Target: RES domain-containing protein (bacterial)

Target sequence: MIFHRCFAWDRSTATGTEGGALWFARAYQGDGRHDNPDAYGCLYLAEQAVSAVVEQLARFRGSVLVPQVLVRRGLPLALATIELVGRPRIVDLDEPAVLAANALRPSRVATRRRDVTQPQALGLYRRGAAGIRWWSTFESLWTNVTVFDRVADRLRVGKVRHLRVDDPTVREAADVLGIAPA

Starting minibinder: FPELETLDEEEIDGYLVIASKNSEGELVALVYKDGEMIDVLELESENYWEEFKEKYKEAKKFKKR

Computed backbone of the complex, before any changes:
């Protein structure tokens, strides 16, 4: 399975460390939708490249697409392809039978409230899930996957590229978010 | 920062930090060093300076490596 990740990239570091595409930044986690740093580290991946970029640019909704929106922790944002090898169990929250089997309600899954979504993720992790497939809050046709660190050794980095304001994927993400061209 | 509503600013550990709202009313901290924006953090709490300092403390822990 092929995914995308938008991340602050230091090309001089190893993929599993700060600045790398597969860095499980557990010590920094706690505010994310499925973050439970006391129990696990996780990564947020997207099935669509534009969705990965939207997640990073959403904090600038209504602003202007200037180069500074593509910088985090002094590092430029990049887009990586990431392969999840094998068939690890990904719990698909878009399937009604899966929701019923896990005692989840659609209205409680489709929320941005982390005090609701984080306990859901912890429960799924403790039942042996490798990750969670969920839909984007920005576009209902986009899907995201949260991958738990129990399957970190099944992740492979493909191509990585720096993002610039003229990148077509960046421009599409900005358009979706109402970020005006410079 | 263009079209963001500025709420307040503080100088913290040599960084200029500007608390702002985007068009959806979401709180962000814009972090500047030497006149250049180097980071942005999402903030959840109306006590955003306390929240920022906690999050920034964790970031400094990793920068020492």

All structures and binding outcomes here were estimated by computation, and none was measured.

## Candidate 1: D39E

Binder D39, on strand 4, lay against target R72 and R73 and hydrogen-bonded to the R73 backbone. Predicted affinity for D39E was far lower than for the starting design, which remained the template. No reliable bound arrangement emerged. Since the charge was preserved, the shorter reach of aspartate probably mattered for that hydrogen bond.

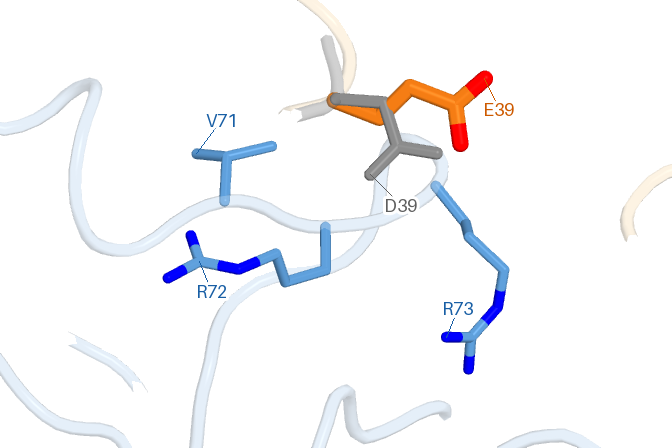
D39E laid onto the earlier pose, with the old side chain gray, the new one orange and target V71, R72 and R73 blue. Here and below, any dashes link polar atoms that lie close in one sampled model; the text counts only contacts that most of the models share.

## Candidate 2: E3Y, S23E, E42W

In the binder's loops, E3 grazed target G62, S63 and V64, and S23 hydrogen-bonded to the backbone of target R61. On strand 4, E42 formed a salt bridge with target R59. In this variant the modelled hold was far weaker, and the template stayed. The binder could not be placed with confidence. Losing the salt bridge may have contributed, but the edits were not tested separately.

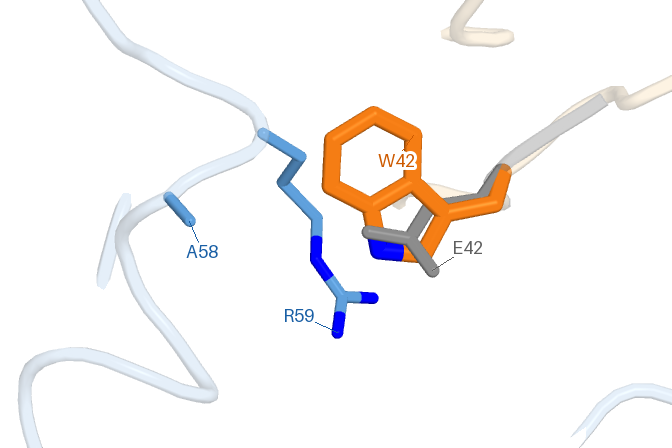
E42W laid onto the earlier pose, beside target A58 and R59.

## Candidate 3: P2V, L4N, F62V

Binder P2 made a backbone hydrogen bond to target S63 and touched target V64. L4 also rested on target S63, while F62, in the binder's helix, had no consistent partner. The set amounted to a large downgrade in predicted binding and was dropped. No dependable complex was obtained. Replacing a rigid proline and a nonpolar leucine may have loosened the N-terminal loop, though F62V could also have mattered.

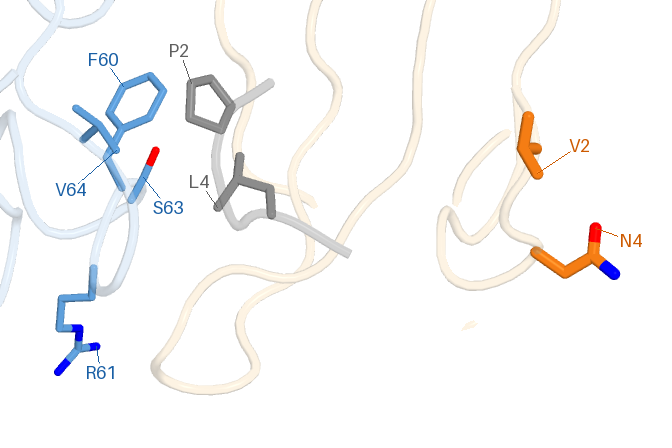
P2V and L4N laid onto the earlier pose, near target F60, R61, S63 and V64.

## Candidate 4: M37V, D39W, A59F

On strand 4, binder M37 touched target F60 and Q68, and D39 engaged target R72 and R73. Binder A59, in the helix, sat against target Y28. With these edits, the binder was predicted to grip far worse, and the template was kept. Its placement was uncertain. The loss of D39 echoed candidate 1, although the other edits could have shared the blame.

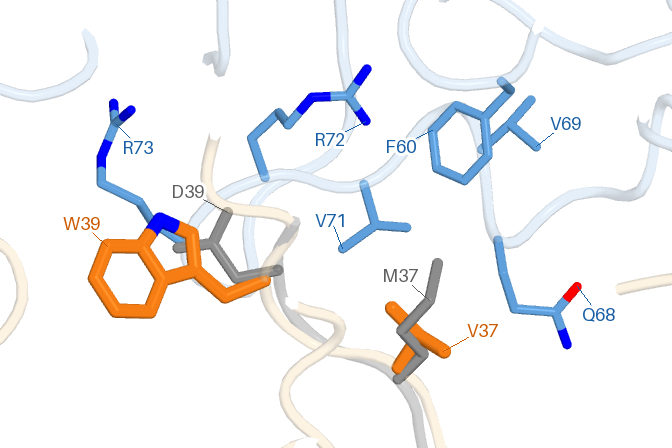
M37V and D39W laid onto the earlier pose, near target F60, Q68, R72 and R73.

## Candidate 5: P2S, V28R, A59V

Binder P2 contacted target S63 and V64, V28 on strand 3 leaned on target R59, and binder A59 met target Y28. Once these edits were in place, the binder was expected to bind far more loosely, so none was retained. There was no trustworthy pose. Repulsion between the new arginine and target R59 was one possible cause.

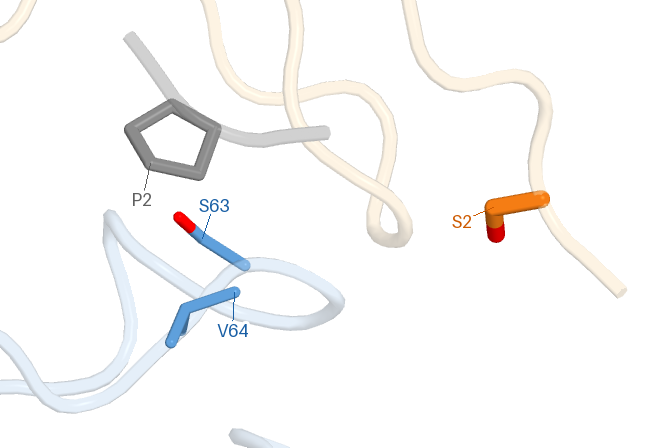
P2S laid onto the earlier pose, beside target S63 and V64.

## Candidate 6: K63Y

Binder K63, late in the helix, had no lasting contact with the target. Computed affinity for K63Y was far higher, and it became the template. Y63 only brushed target R73. Elsewhere, binder L4 and L30 gained contact with target F60, and E3 with target S63, while binder F1, S23 and D39 lost some interactions. Removing a positive charge near an arginine plausibly helped, as the ring's light touch hardly explained so large a gain.

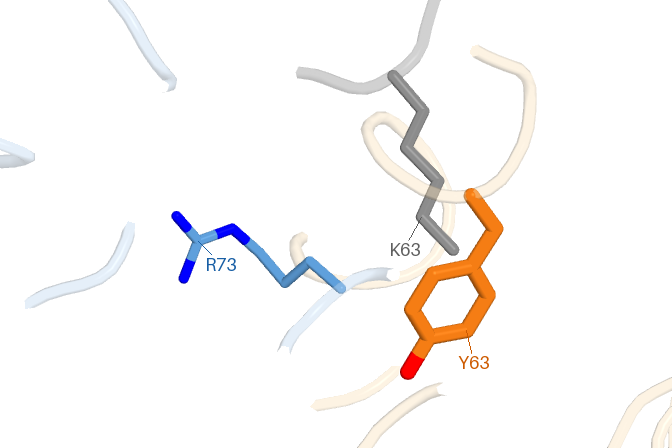
K63Y beside target R73, with the old binder laid onto the new pose.

## Candidate 7: S23A

The hydroxyl of binder S23 hydrogen-bonded to the backbone of target R61. In the S23A variant, the predicted hold was essentially unchanged, and the template stayed. A23 bonded to target R61 backbone to backbone, which suggested that the hydroxyl was dispensable.

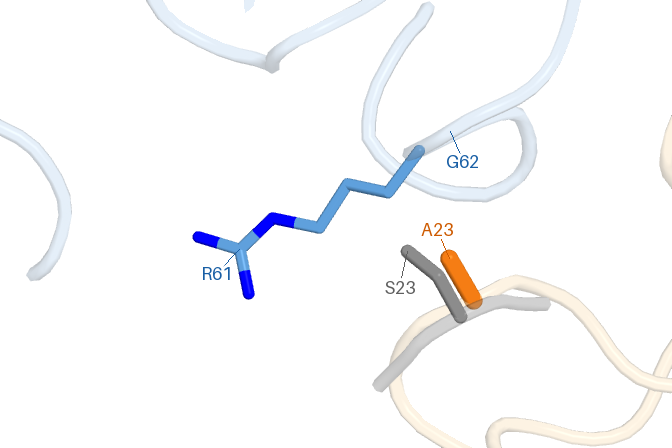
S23A beside target R61 and G62.

## Candidate 8: L41V

Binder L41, on strand 4, made only glancing contact with target Y28. L41V read as a neutral edit for modelled binding and was not carried forward. V41 had no stable target contact, so the leucine had probably contributed little there.

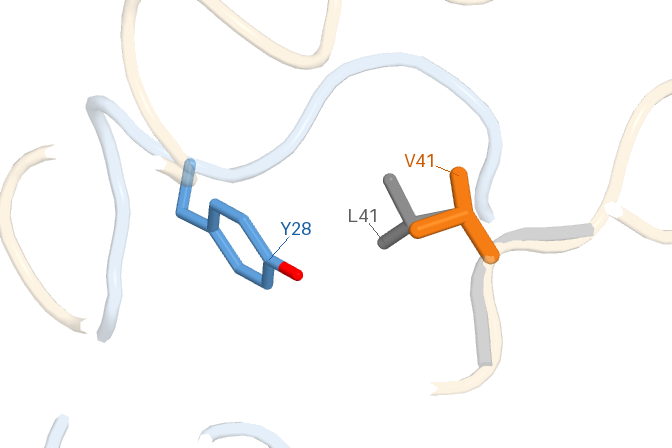
L41V near target Y28.

## Candidate 9: E26K

Binder E26, on strand 3, just reached target A58 in the template. With E26K, the computed grip was far worse, and the edit was discarded. No convincing pose remained. The faint contact did not explain this, but charge might: E26 had paired with target R61 in the starting design, and a lysine would face both that arginine and target R59.

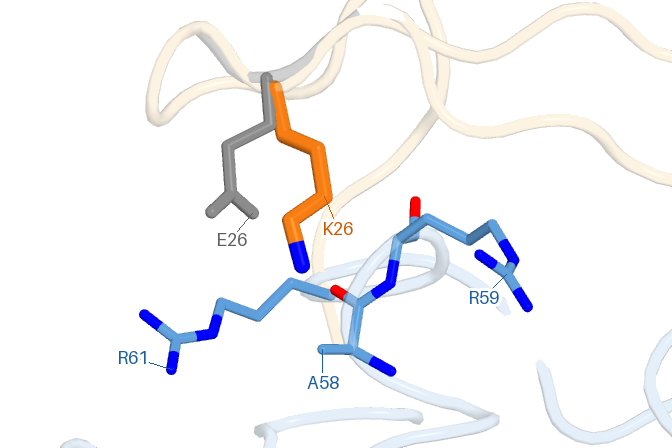
E26K laid onto the earlier pose, near target A58, R59 and R61.

## Candidate 10: N22H

Binder N22, on strand 2, lay against target R59 and hydrogen-bonded to its backbone. Once N22H was made, the binder was predicted to bind far more loosely, and the template stood. The complex was poorly defined. The bulkier ring probably could not reproduce the amide's bonding geometry.

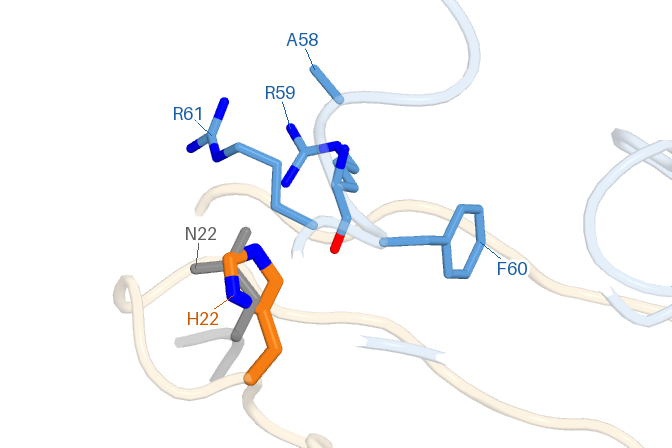
N22H beside target A58, R59, F60 and R61.

## Candidate 11: A59R

Binder A59 rested its methyl group on target Y28. Predicted affinity for A59R was higher, making it the new template. The arginine lay against target R73 despite their like charges. Binder S23 gained hydrogen bonds to the backbone of target R61 and G62, and F1 regained target Q68, while the contacts that binder E3, L4 and L30 had gained in candidate 6 were lost. The benefit may have come from this wider rearrangement, as the local contacts did not clearly account for it.

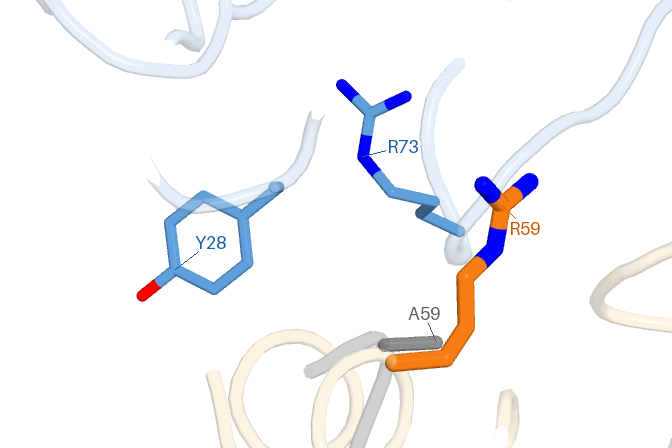
A59R near target Y28 and R73.

## Candidate 12: S23A, V40S, R59A

Binder S23 bonded to the backbone of target R61 and G62. V40, on strand 4, touched target R59, F60 and R72, and binder R59 lay against target R73. In this variant the modelled hold was stronger, and it became the template.

A23 kept the backbone bond to target R61, and the restored A59 returned to target Y28. S40 touched target F60 and made a backbone hydrogen bond to target R59. Binder L4 and L30 regained target F60, and E58 reached target A27. This sequence differed from the neutral candidate 7 only by V40S, which pointed to that edit. A smaller side chain may have let strand 4 settle closer to the target.

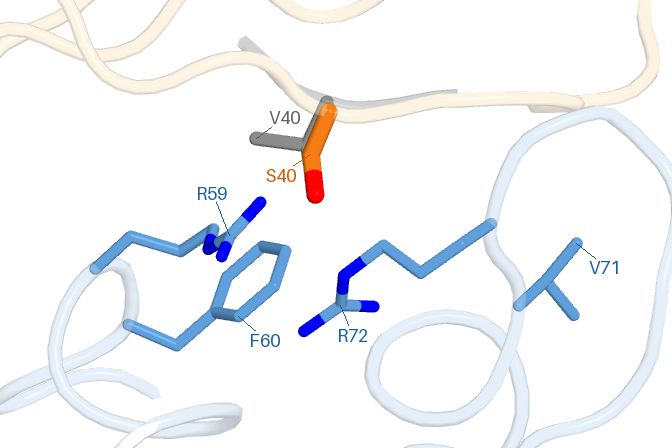
V40S among target R59, F60, V71 and R72.

## Candidate 13: S40Y

Binder S40 touched target F60 and had a backbone bond to target R59. S40Y counted as a large downgrade in predicted binding, so serine stayed. Y40 hydrogen-bonded to the backbone of target Q56 and V69, pressed on target F60, V69 and R72, and made a backbone bond to R72. However, the losses elsewhere included the salt bridge from binder E42 to target R59. Accommodating the ring probably shifted the interface at a cost that its new contacts did not repay.

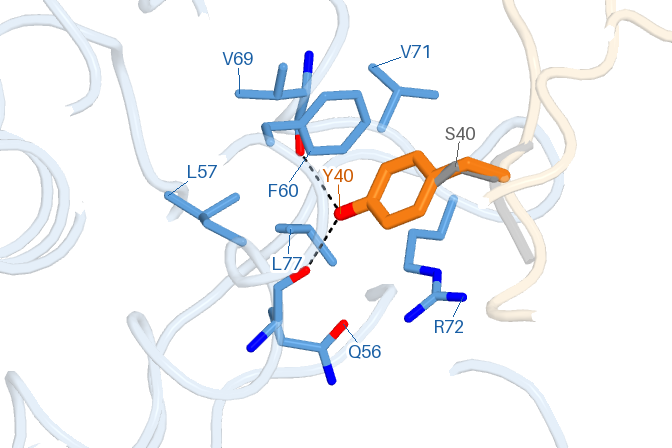
S40Y among target residues including Q56, F60, V69 and R72.

## Candidate 14: M37S

Binder M37 spanned target F60 and Q68. With M37S, the binder was expected to grip worse, and the template was retained. S37 reached only target Q68, and binder L4 also lost target F60. A new hydrogen bond from S40 to target R59 apparently did not make up for the thinner nonpolar cover over that ring.

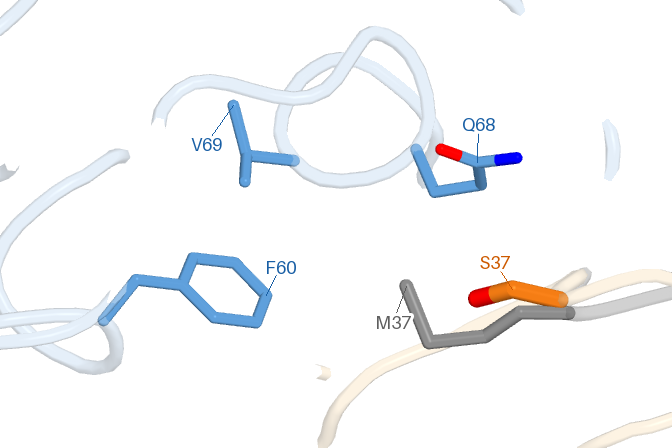
M37S beside target F60, Q68 and V69.

## Candidate 15: R65I

The binder's C-terminal R65 formed a salt bridge with target E18, touched target L75 and bonded to the backbone of target R73, close to that residue's like charge. Once R65I was introduced, computed binding was looser, and the edit was set aside. I65 found no steady partner, and binder E58 and A59 lost target A27 and Y28, respectively. The arginine had likely tethered the end of the helix.

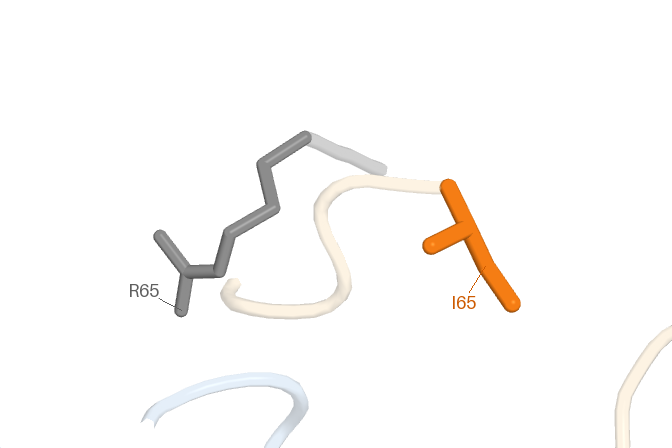
R65I with the old binder laid onto the new pose and no target residue near enough to draw.

## Candidate 16: V28W

Binder V28 sat against target R59. Modelled affinity for V28W was lower, leaving the template as it was. W28 still met target R59, and binder F1, I38 and S40 gained contacts, but L4 and L30 lost target F60, and N22 lost target R61. The large indole may have displaced neighbouring packing.

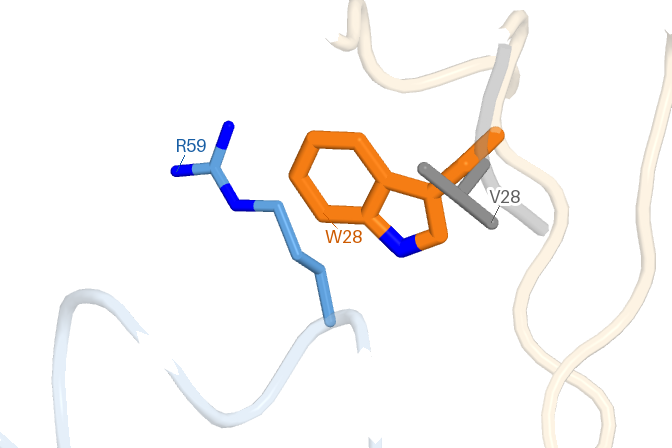
V28W beside target R59.

## Candidate 17: F62Y

Binder F62 now nestled against target E18, W23 and R73. In the F62Y variant, the predicted hold was about the same, and the edit was not kept. Y62 preserved those contacts and added target Y28, suggesting that the shared aromatic ring did the work.

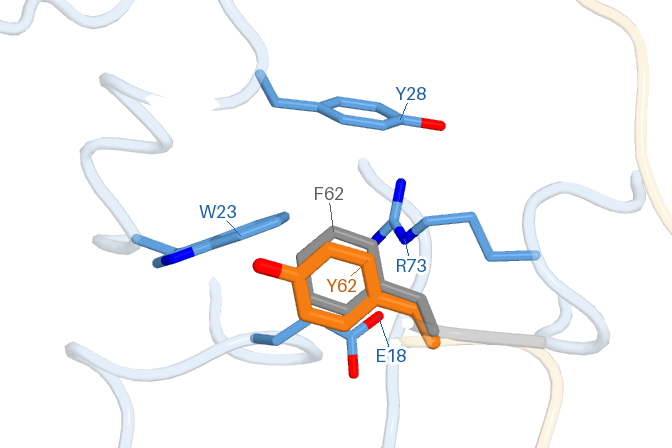
F62Y among target E18, W23, Y28 and R73.

## Final template

The best design was candidate 12, which carried S23A, V40S and K63Y and was predicted to bind far better than the start.

Final sequence: FPELETLDEEEIDGYLVIASKNAEGELVALVYKDGEMIDSLELESENYWEEFKEKYKEAKKFYKR

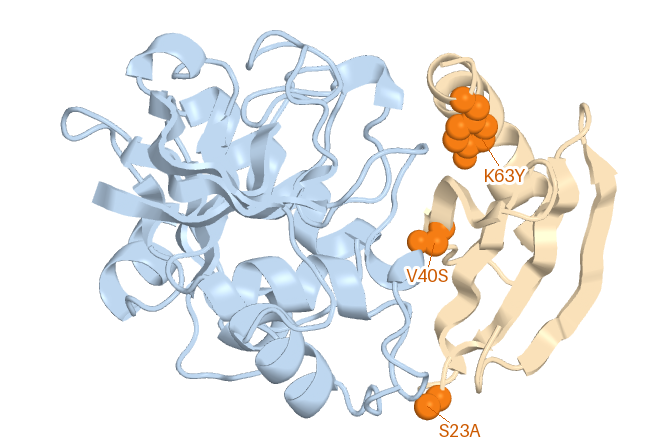
The final complex, with the target pale blue, the binder pale orange and side chains that differ from the start as orange spheres.

The predictions favored a binder that met the target's arginine-rich loops with backbone hydrogen bonds and well-fitted polar or acidic side chains. On the binder, that meant N22, D39, E26 and probably E42, with backbone pairing at positions 23 and 38. Around target F60, they favored nonpolar cover from binder F1, L4, L30 and M37, next to a small serine at 40. Along the binder's helix and tail, they favored phenylalanine or tyrosine at 62, tyrosine over lysine at 63, and R65 reaching target E18.

Binder position 23 tolerated serine or alanine, 41 leucine or valine, and 59 alanine or arginine. The predictions argued against added bulk at binder positions 22, 28 and 40, a longer side chain at 39, a positive charge at 26, a short polar residue at 37 and loss of the terminal arginine.